# Single-residue edits to a nanobody against UPF0250 protein DCR65_05645

Target, the UPF0250 protein DCR65_05645 from Gammaproteobacteria: MRRRHRPVAELPRIEFPCADYPIKVIGHNVEDFRVRVLTIVRVHAPEVTEMSVSVRDSRQGAFSSVRISIVATGEEQLRALHAALLAEPAVKLVL

Starting nanobody (VHH): EVQLVESGGGLVQAGGSLRLSCVASGITVETSHLAWYRQPPGNERDWVATIFRDVTKYADSVKGRFTVSRDNAKNTLYLQMNSLEPEDTATYYCWDSGNQIWGQGTLVTVSS

Co-folded model of the target and the binder:
């Protein structure tokens, strides 16, 4: 089977600050998953609030998805936040 | 060394106003990701307001009553609190997200 290799796309330019930067966090639906995620996010983006958060469970309830909005201040902040979220054992994917 | 020092707290009647100050050293407030938090007696710290450059955000409970601002020449962050309610009674802290540093706090007591 022939695989077509797409050229590497140019990195998207994000203009900082981005007042409402979306993040999606997917992980195991453990007790207080939402609270664990928000606690981590608030270290890097104190303005995140539960009112700007939505949660969706998988059909069987094994996984949960938390969607949040933050003030994105720069690439260093986003990389640190991404790493902190993935260090949480319940978290599987950060988009 | 990063230091944040809050002041301006005190006793105020409901409906009154106070302005809190957070004097910073070791950082530049103009370009820092800063926030105000408050801790009511016996409770956890709650986020109040955030500022980064020209972006400001407020907790729903304080929108329209509180305003965050700064004076770059004095390297100082402010929280202007208007229409104060007894539920606003708390120790108020400033927070530097970049260095993860808290100030020591300033107590605000709102009497009815």
């Amino acid at each position: 089977m022939r695989r077509r290799h797409r050229p590497v796309a140019e990195l998207p330019r994000i203009e900082f600050p981005c007042a409402d930067y979306p993040i999606k966090v997917i992980g195991h639906n453990v007790e207080d998953f939402r609270v664990r995620v928000l606690t981590i996010v608030r270290v890097h983006a104190p303005e995140v609030t539960e009112m700007s958060v939505s949660v969706r469970d998988s059909r069987q309830g094994a996984f949960s998805s938390v969607r949040i909005s933050i003030v994105a201040t720069g690439e260093e902040q986003l990389r640190a936040l991404h790493a902190a979220l993935l260090a949480e054992p319940a978290v599987k994917l950060v988009l | 060394e990063v230091q944040l020092v809050e002041s301006g707290g005190g006793l105020v009647q409901a409906g009154g106003s106070l302005r809190l100050s957070c004097v910073a050293s070791g950082i530049t407030v103009e370009t820092s990701h800063l926030a105000w938090y408050r801790q009511p007696p016996g409770n956890e710290r709650d986020w109040v307001a955030t500022i980064f450059r020209d972006v400001t955000k407020y907790a729903d409970s304080v929108k329209g009553r509180f305003t965050v601002s700064r004076d770059n020449a004095k390297n100082t962050l402010y929280l202007q609190m208007n229409s104060l309610e007894p539920e606003d009674t708390a120790t108020y802290y400033c927070w530097d997200s970049g260095n993860q540093i808290w100030g020591q706090g300033t107590l605000v007591t709102v009497s009815s």

Residues were numbered sequentially along each chain, not by an antibody scheme. The target site comprised loop residues Pro17, Ala19, Asp20, Ala45, Pro46, Glu47, Val71 and Thr73, bordered by helical residues including Val43, His44 and Gln77. The binder met it with all three CDR loops and part of its framework.

All structures and effects were computed, and none was confirmed by experiment. Each mutant was built from and compared with the working design, the best sequence up to that point.

## 1. Isoleucine in place of binder Phe52

The complex with isoleucine in place of Phe52 was predicted to be far looser than that of the working design. In CDR2, the phenylalanine had packed against target Pro17 and Thr73, whereas the mutant could not be confidently placed on the target. Aromatic rings stack well on proline, and a branched aliphatic side chain probably could not reproduce that flat surface.

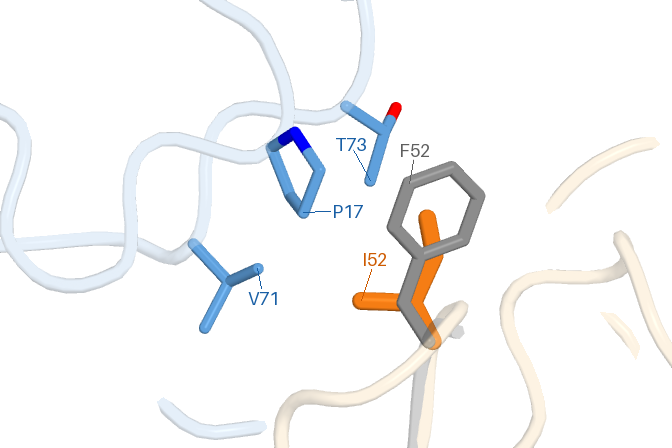
Isoleucine (orange) in place of Phe52 (gray), overlaid on the earlier pose, with target Pro17, Val71 and Thr73 (blue). Each close-up shows one of several predicted models, with close polar atoms joined by dashes; the description keeps to bonds found in a majority of the models.

## 2. Proline in place of binder Arg53

Applied to the working design, proline in place of Arg53 strongly disfavored predicted binding. This CDR2 arginine had only grazed target Pro17, yet the mutant had no reliable pose. So marginal a contact hardly explained the loss. Proline restricts the backbone and may have distorted the loop beside Phe52.

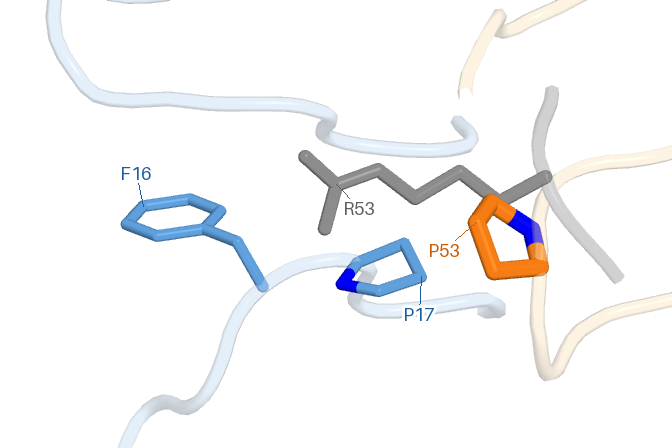
Proline in place of Arg53, with target Phe16 and Pro17.

## 3. Lysine in place of binder Arg53

With lysine in place of Arg53, the target was predicted to be held more tightly. Lysine kept the positive charge and packed against target Pro17, which arginine had merely brushed. Its flexible hydrocarbon stem may have settled on the proline ring more easily without the broad guanidinium tip. This mutant became the working design.

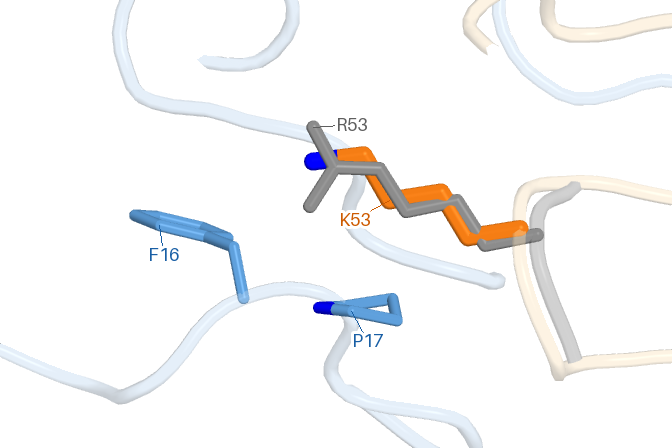
Lysine in place of Arg53, with target Phe16 and Pro17.

## 4. Arginine in place of binder Ser97

In the model, arginine in place of Ser97 left the binder far worse at binding. The CDR3 serine had hydrogen-bonded to the backbone of target Val43 and His44 and packed on Pro46. Arginine instead lay against target His44 and Gln77 and formed a salt bridge with Glu76.

Elsewhere, binder His33 lost its hydrogen bond to target Glu47, and binder Gln100 left target Val43. The new charge pair evidently did not make up for the lost backbone bonds and disturbed neighboring contacts.

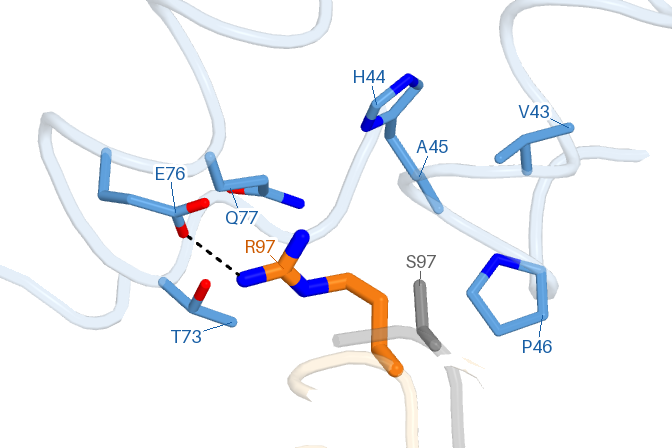
Arginine in place of Ser97, with target Val43, His44, Pro46, Glu76 and Gln77.

## 5. Lysine in place of binder Thr50

With lysine in place of Thr50, the binder was expected to fall far short of the working design. This CDR2 threonine had packed against target Glu47 and hydrogen-bonded to it. Although lysine could in principle pair with the glutamate, no confident complex emerged. The position may have had room only for a short side chain.

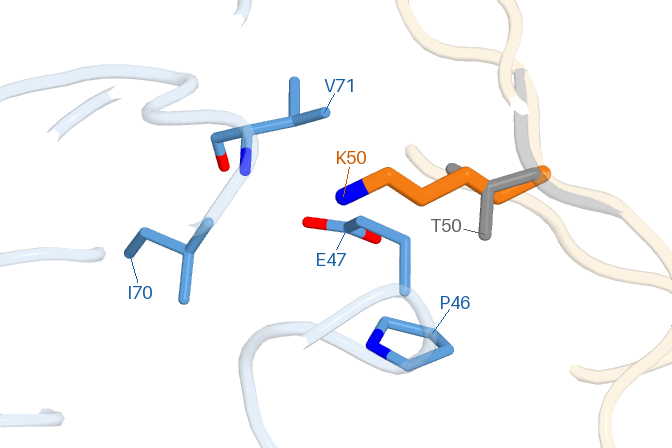
Lysine in place of Thr50, overlaid on the earlier pose, with target Pro46, Glu47, Ile70 and Val71.

## 6. Glutamate in place of binder Thr50

Glutamate in place of Thr50 amounted to a large downgrade in predicted binding. The mutant had no dependable pose, and the edit exchanged a hydroxyl partner of target Glu47 for a like charge. Repulsion was plausible, but the similar result with lysine suggested that length or loss of the hydroxyl mattered whatever the charge.

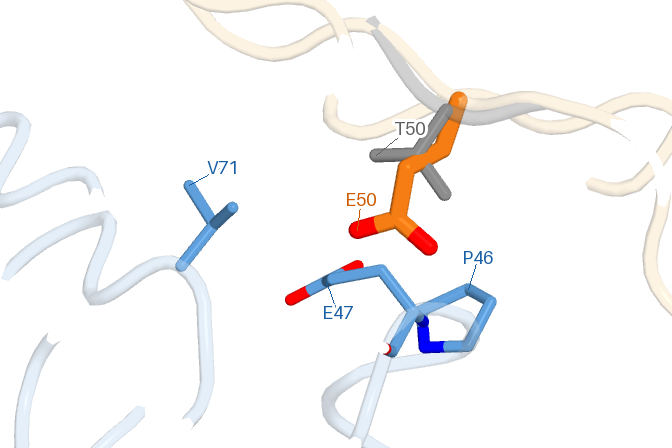
Glutamate in place of Thr50, overlaid on the earlier pose, with target Pro46, Glu47 and Val71.

## 7. Glutamine in place of binder His33

The modelled complex with glutamine in place of His33 was likely much looser than that of the working design. The CDR1 histidine had hydrogen-bonded to target Glu47 while packing against Ala45, Pro46 and Thr73. Glutamine can also donate hydrogen bonds, but the mutant's placement was uncertain. The rigid ring probably combined packing and bond geometry in a way that a flexible amide could not.

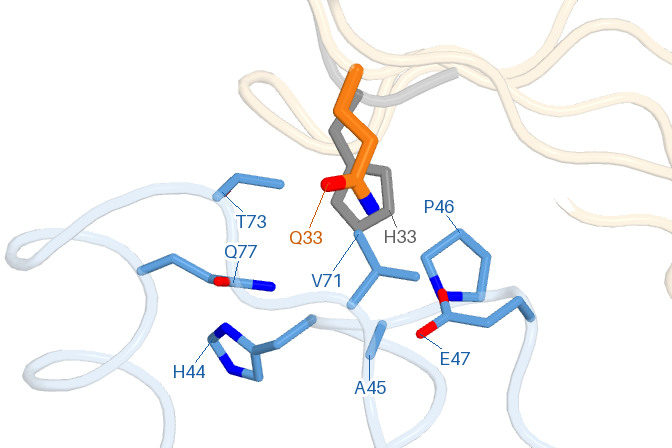
Glutamine in place of His33, with target Ala45, Pro46, Glu47 and Thr73.

## 8. Glutamate in place of binder Gln100

Introduced into the working design, glutamate in place of Gln100 disfavored predicted binding. Both side chains packed on target Val43 from CDR3, so the contacts did not explain the difference. Their shapes are nearly identical, which pointed to the added negative charge as a possible cause.

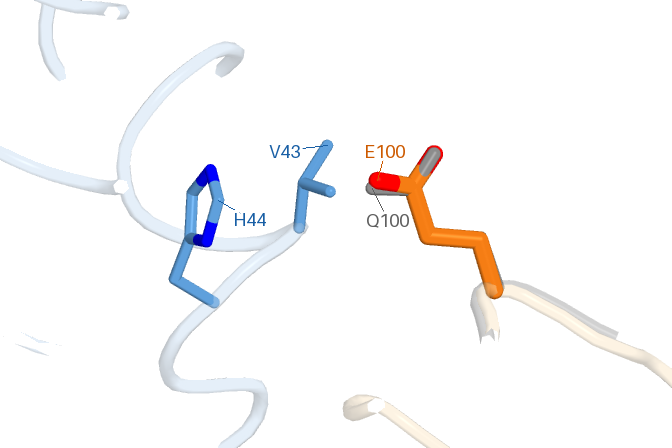
Glutamate in place of Gln100, with target Val43 and His44.

## 9. Threonine in place of binder Val55

With threonine in place of Val55, the target was expected to be held far more weakly. The CDR2 valine had packed against target Pro17, Ala19 and Val71. Threonine kept Ala19 and Val71 but lost Pro17, as did binder Lys53. The edit replaced a methyl with a hydroxyl at almost constant size, suggesting that this patch called for a fully nonpolar partner.

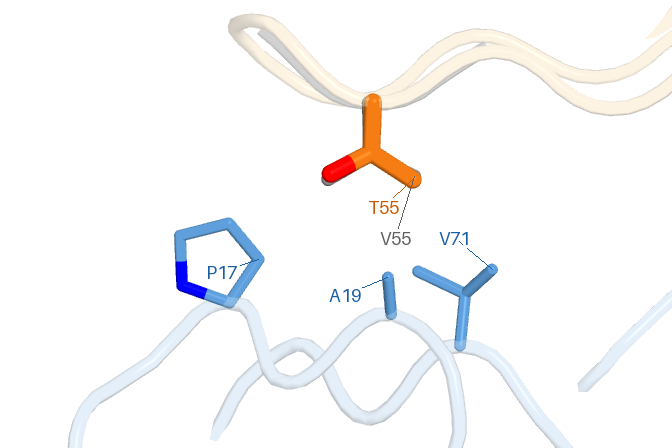
Threonine in place of Val55, with target Pro17, Ala19 and Val71.

## 10. Asparagine in place of binder Lys53

In the model, asparagine in place of Lys53 appeared to make the binder much poorer at binding. Lysine had packed on target Pro17, and the shorter asparagine scarcely reached it. Arginine's contact had been similarly faint, so packing alone might not account for so large a drop. Loss of the positive charge may also have contributed.

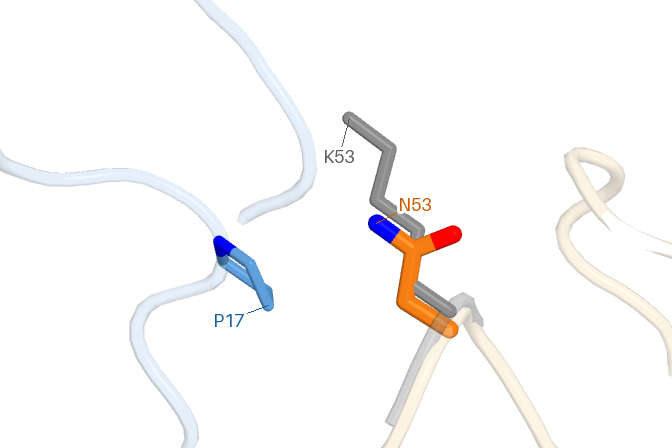
Asparagine in place of Lys53, with target Pro17.

## 11. Lysine in place of binder Gln100

Carrying lysine in place of Gln100, the binder was predicted to outbind the working design. Lysine packed on target Val43 as glutamine had, and no new contact explained the gain. Together with the glutamate result, this suggested a preference for positive charge here, although no salt bridge appeared. The mutant, now bearing Lys53 and Lys100, became the working design.

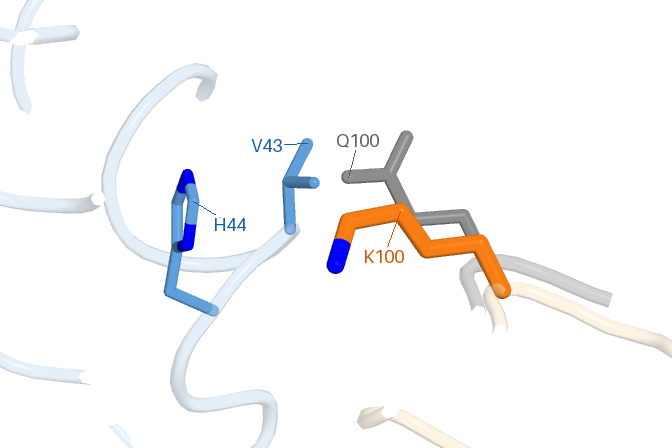
Lysine in place of Gln100, with target Val43 and His44.

## 12. Leucine in place of binder Phe52

Leucine in place of Phe52 was a steep downgrade in computed binding. Where phenylalanine had rested on target Pro17 and Thr73, the mutant yielded no trustworthy arrangement. Leucine branches farther from the backbone than isoleucine but fared similarly, supporting the inference that the ring's size or flatness mattered beyond hydrophobicity.

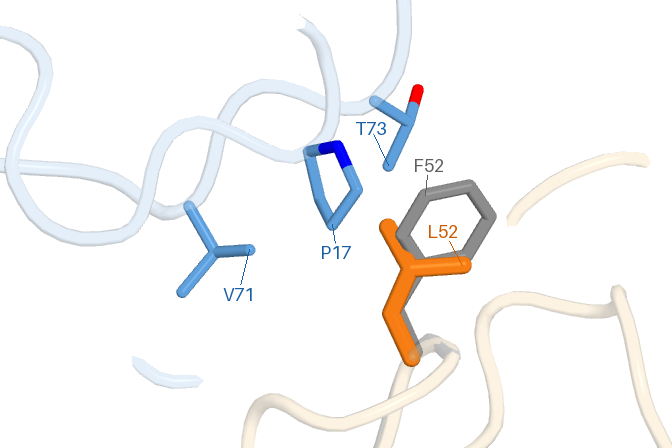
Leucine in place of Phe52, with target Pro17, Val71 and Thr73.

## 13. Glycine in place of binder Ser97

The complex with glycine in place of Ser97 was predicted to be considerably looser than that of the working design. Serine's hydrogen bonds to the backbone of target Val43 and His44 disappeared, and glycine made no lasting contact. Binder His33 and Thr50 also lost their hydrogen bonds to target Glu47, and binder Ala35 left target Pro46. With both larger and smaller replacements disturbing other contacts, serine appeared to help position the wider interface.

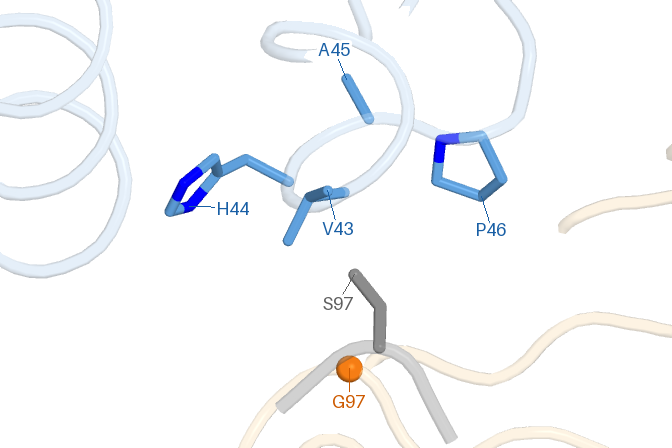
Glycine in place of Ser97, with target Val43, His44, Ala45 and Pro46.

## 14. Serine in place of binder Lys57

Applied to the working design, serine in place of Lys57 heavily disfavored modelled binding. This CDR2 lysine had formed a salt bridge with target Asp20, hydrogen-bonded to the Ala19 backbone and packed along Ala19, Glu47 and Val71. The mutant could not be positioned with confidence. Serine, short and uncharged, presumably supplied neither the stem nor the charged tip.

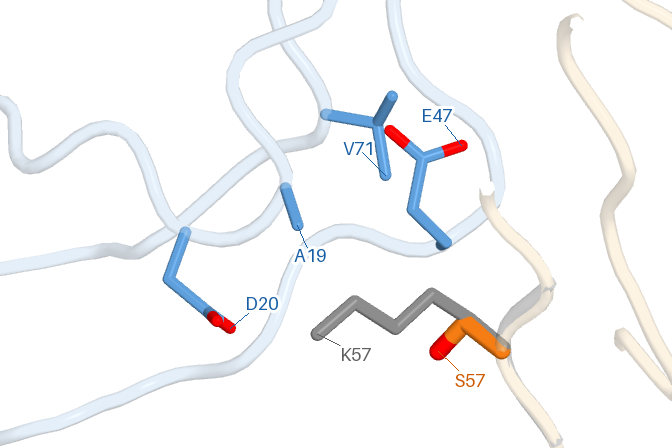
Serine in place of Lys57, overlaid on the earlier pose, with target Ala19, Asp20, Glu47 and Val71.

## 15. Glycine in place of binder Lys100

With glycine in place of Lys100, the predicted hold on the target was weaker. Lysine had packed on target Val43, while glycine kept no consistent contact. Losing that packing, the charge or both could have been responsible. The cost was smaller than at binder Ser97, consistent with a supporting role for position 100.

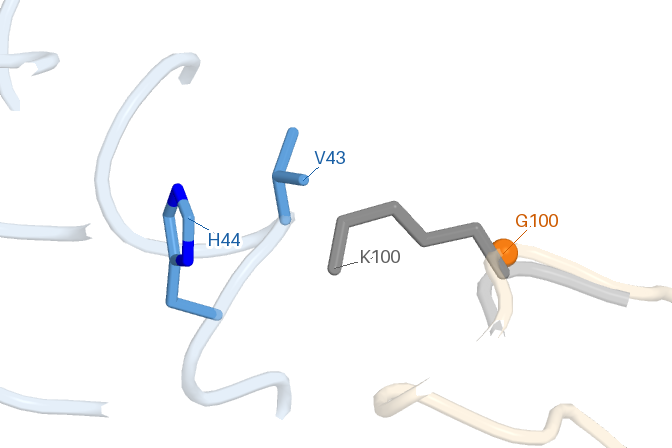
Glycine in place of Lys100, with target Val43 and His44.

## 16. Leucine in place of binder Lys57

In the model, leucine in place of Lys57 left the binder markedly worse at binding. No credible pose was obtained. Leucine offered nonpolar surface for target Ala19 and Val71, but its side chain could neither pair with Asp20 nor bond to the Ala19 backbone. As with serine, the result was consistent with a need for lysine's reach and ammonium group.

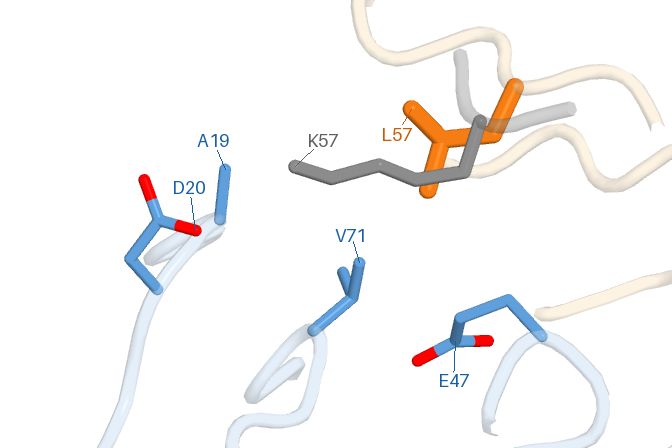
Leucine in place of Lys57, with target Ala19, Asp20, Glu47 and Val71.

## 17. Asparagine in place of binder Phe52

With asparagine in place of Phe52, the binder was predicted to underperform the working design by a wide margin. Phenylalanine's packing on target Pro17 and Thr73 gave way to an uncertain pose. Asparagine's amide is planar but small and polar, so all the replacements tried here fitted a preference for a broad aromatic face.

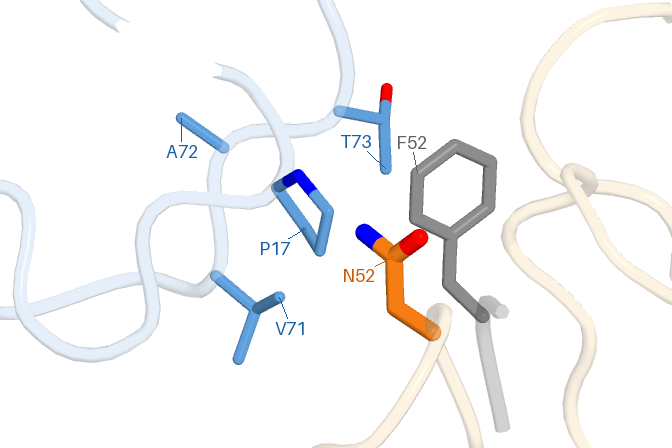
Asparagine in place of Phe52, with target Pro17, Val71, Ala72 and Thr73.

## The best design and what the target favored

The best design carried lysine in place of both Arg53 and Gln100. Its predicted binding was far better than that of the starting nanobody, and its interface was modelled with moderate confidence.

Final sequence: EVQLVESGGGLVQAGGSLRLSCVASGITVETSHLAWYRQPPGNERDWVATIFKDVTKYADSVKGRFTVSRDNAKNTLYLQMNSLEPEDTATYYCWDSGNKIWGQGTLVTVSS

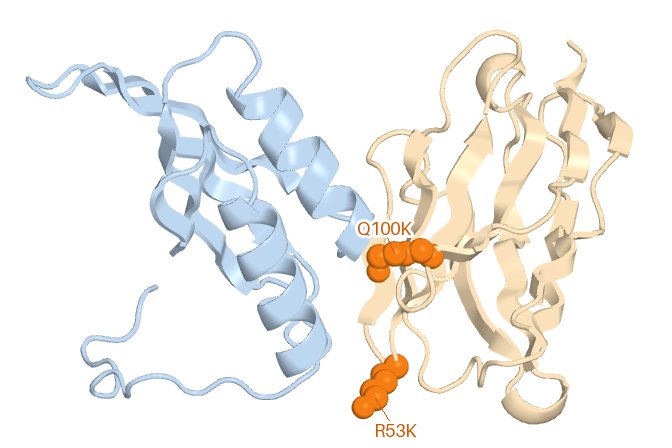
The final complex, with the target in pale blue, the binder in pale orange and the changed side chains, Lys53 and Lys100, as orange spheres.

Around target Pro17, Ala19, Val71 and Thr73, the predictions favored close nonpolar packing, with an aromatic ring at binder position 52 and valine at 55. Lysine was the best residue tried at binder position 53, where it rested on target Pro17.

The favored polar contacts came from binder Lys57 to target Asp20 and the Ala19 backbone, from binder His33 and Thr50 to target Glu47, and from binder Ser97 to the backbone of target Val43 and His44. At binder position 100, the predictions preferred a long, positive side chain against target Val43. Binder Ala35, Tyr37, Trp47 and Trp95 packed around target Pro46 but were never varied, so their importance remained untested.

The predictions argued against removing the rings at binder positions 33 and 52, adding polarity at 55, or replacing the small hydroxyl residues at 50 and 97, even to gain a salt bridge. They also disfavored proline or asparagine at 53, shorter uncharged residues at 57, and glutamate or glycine at 100.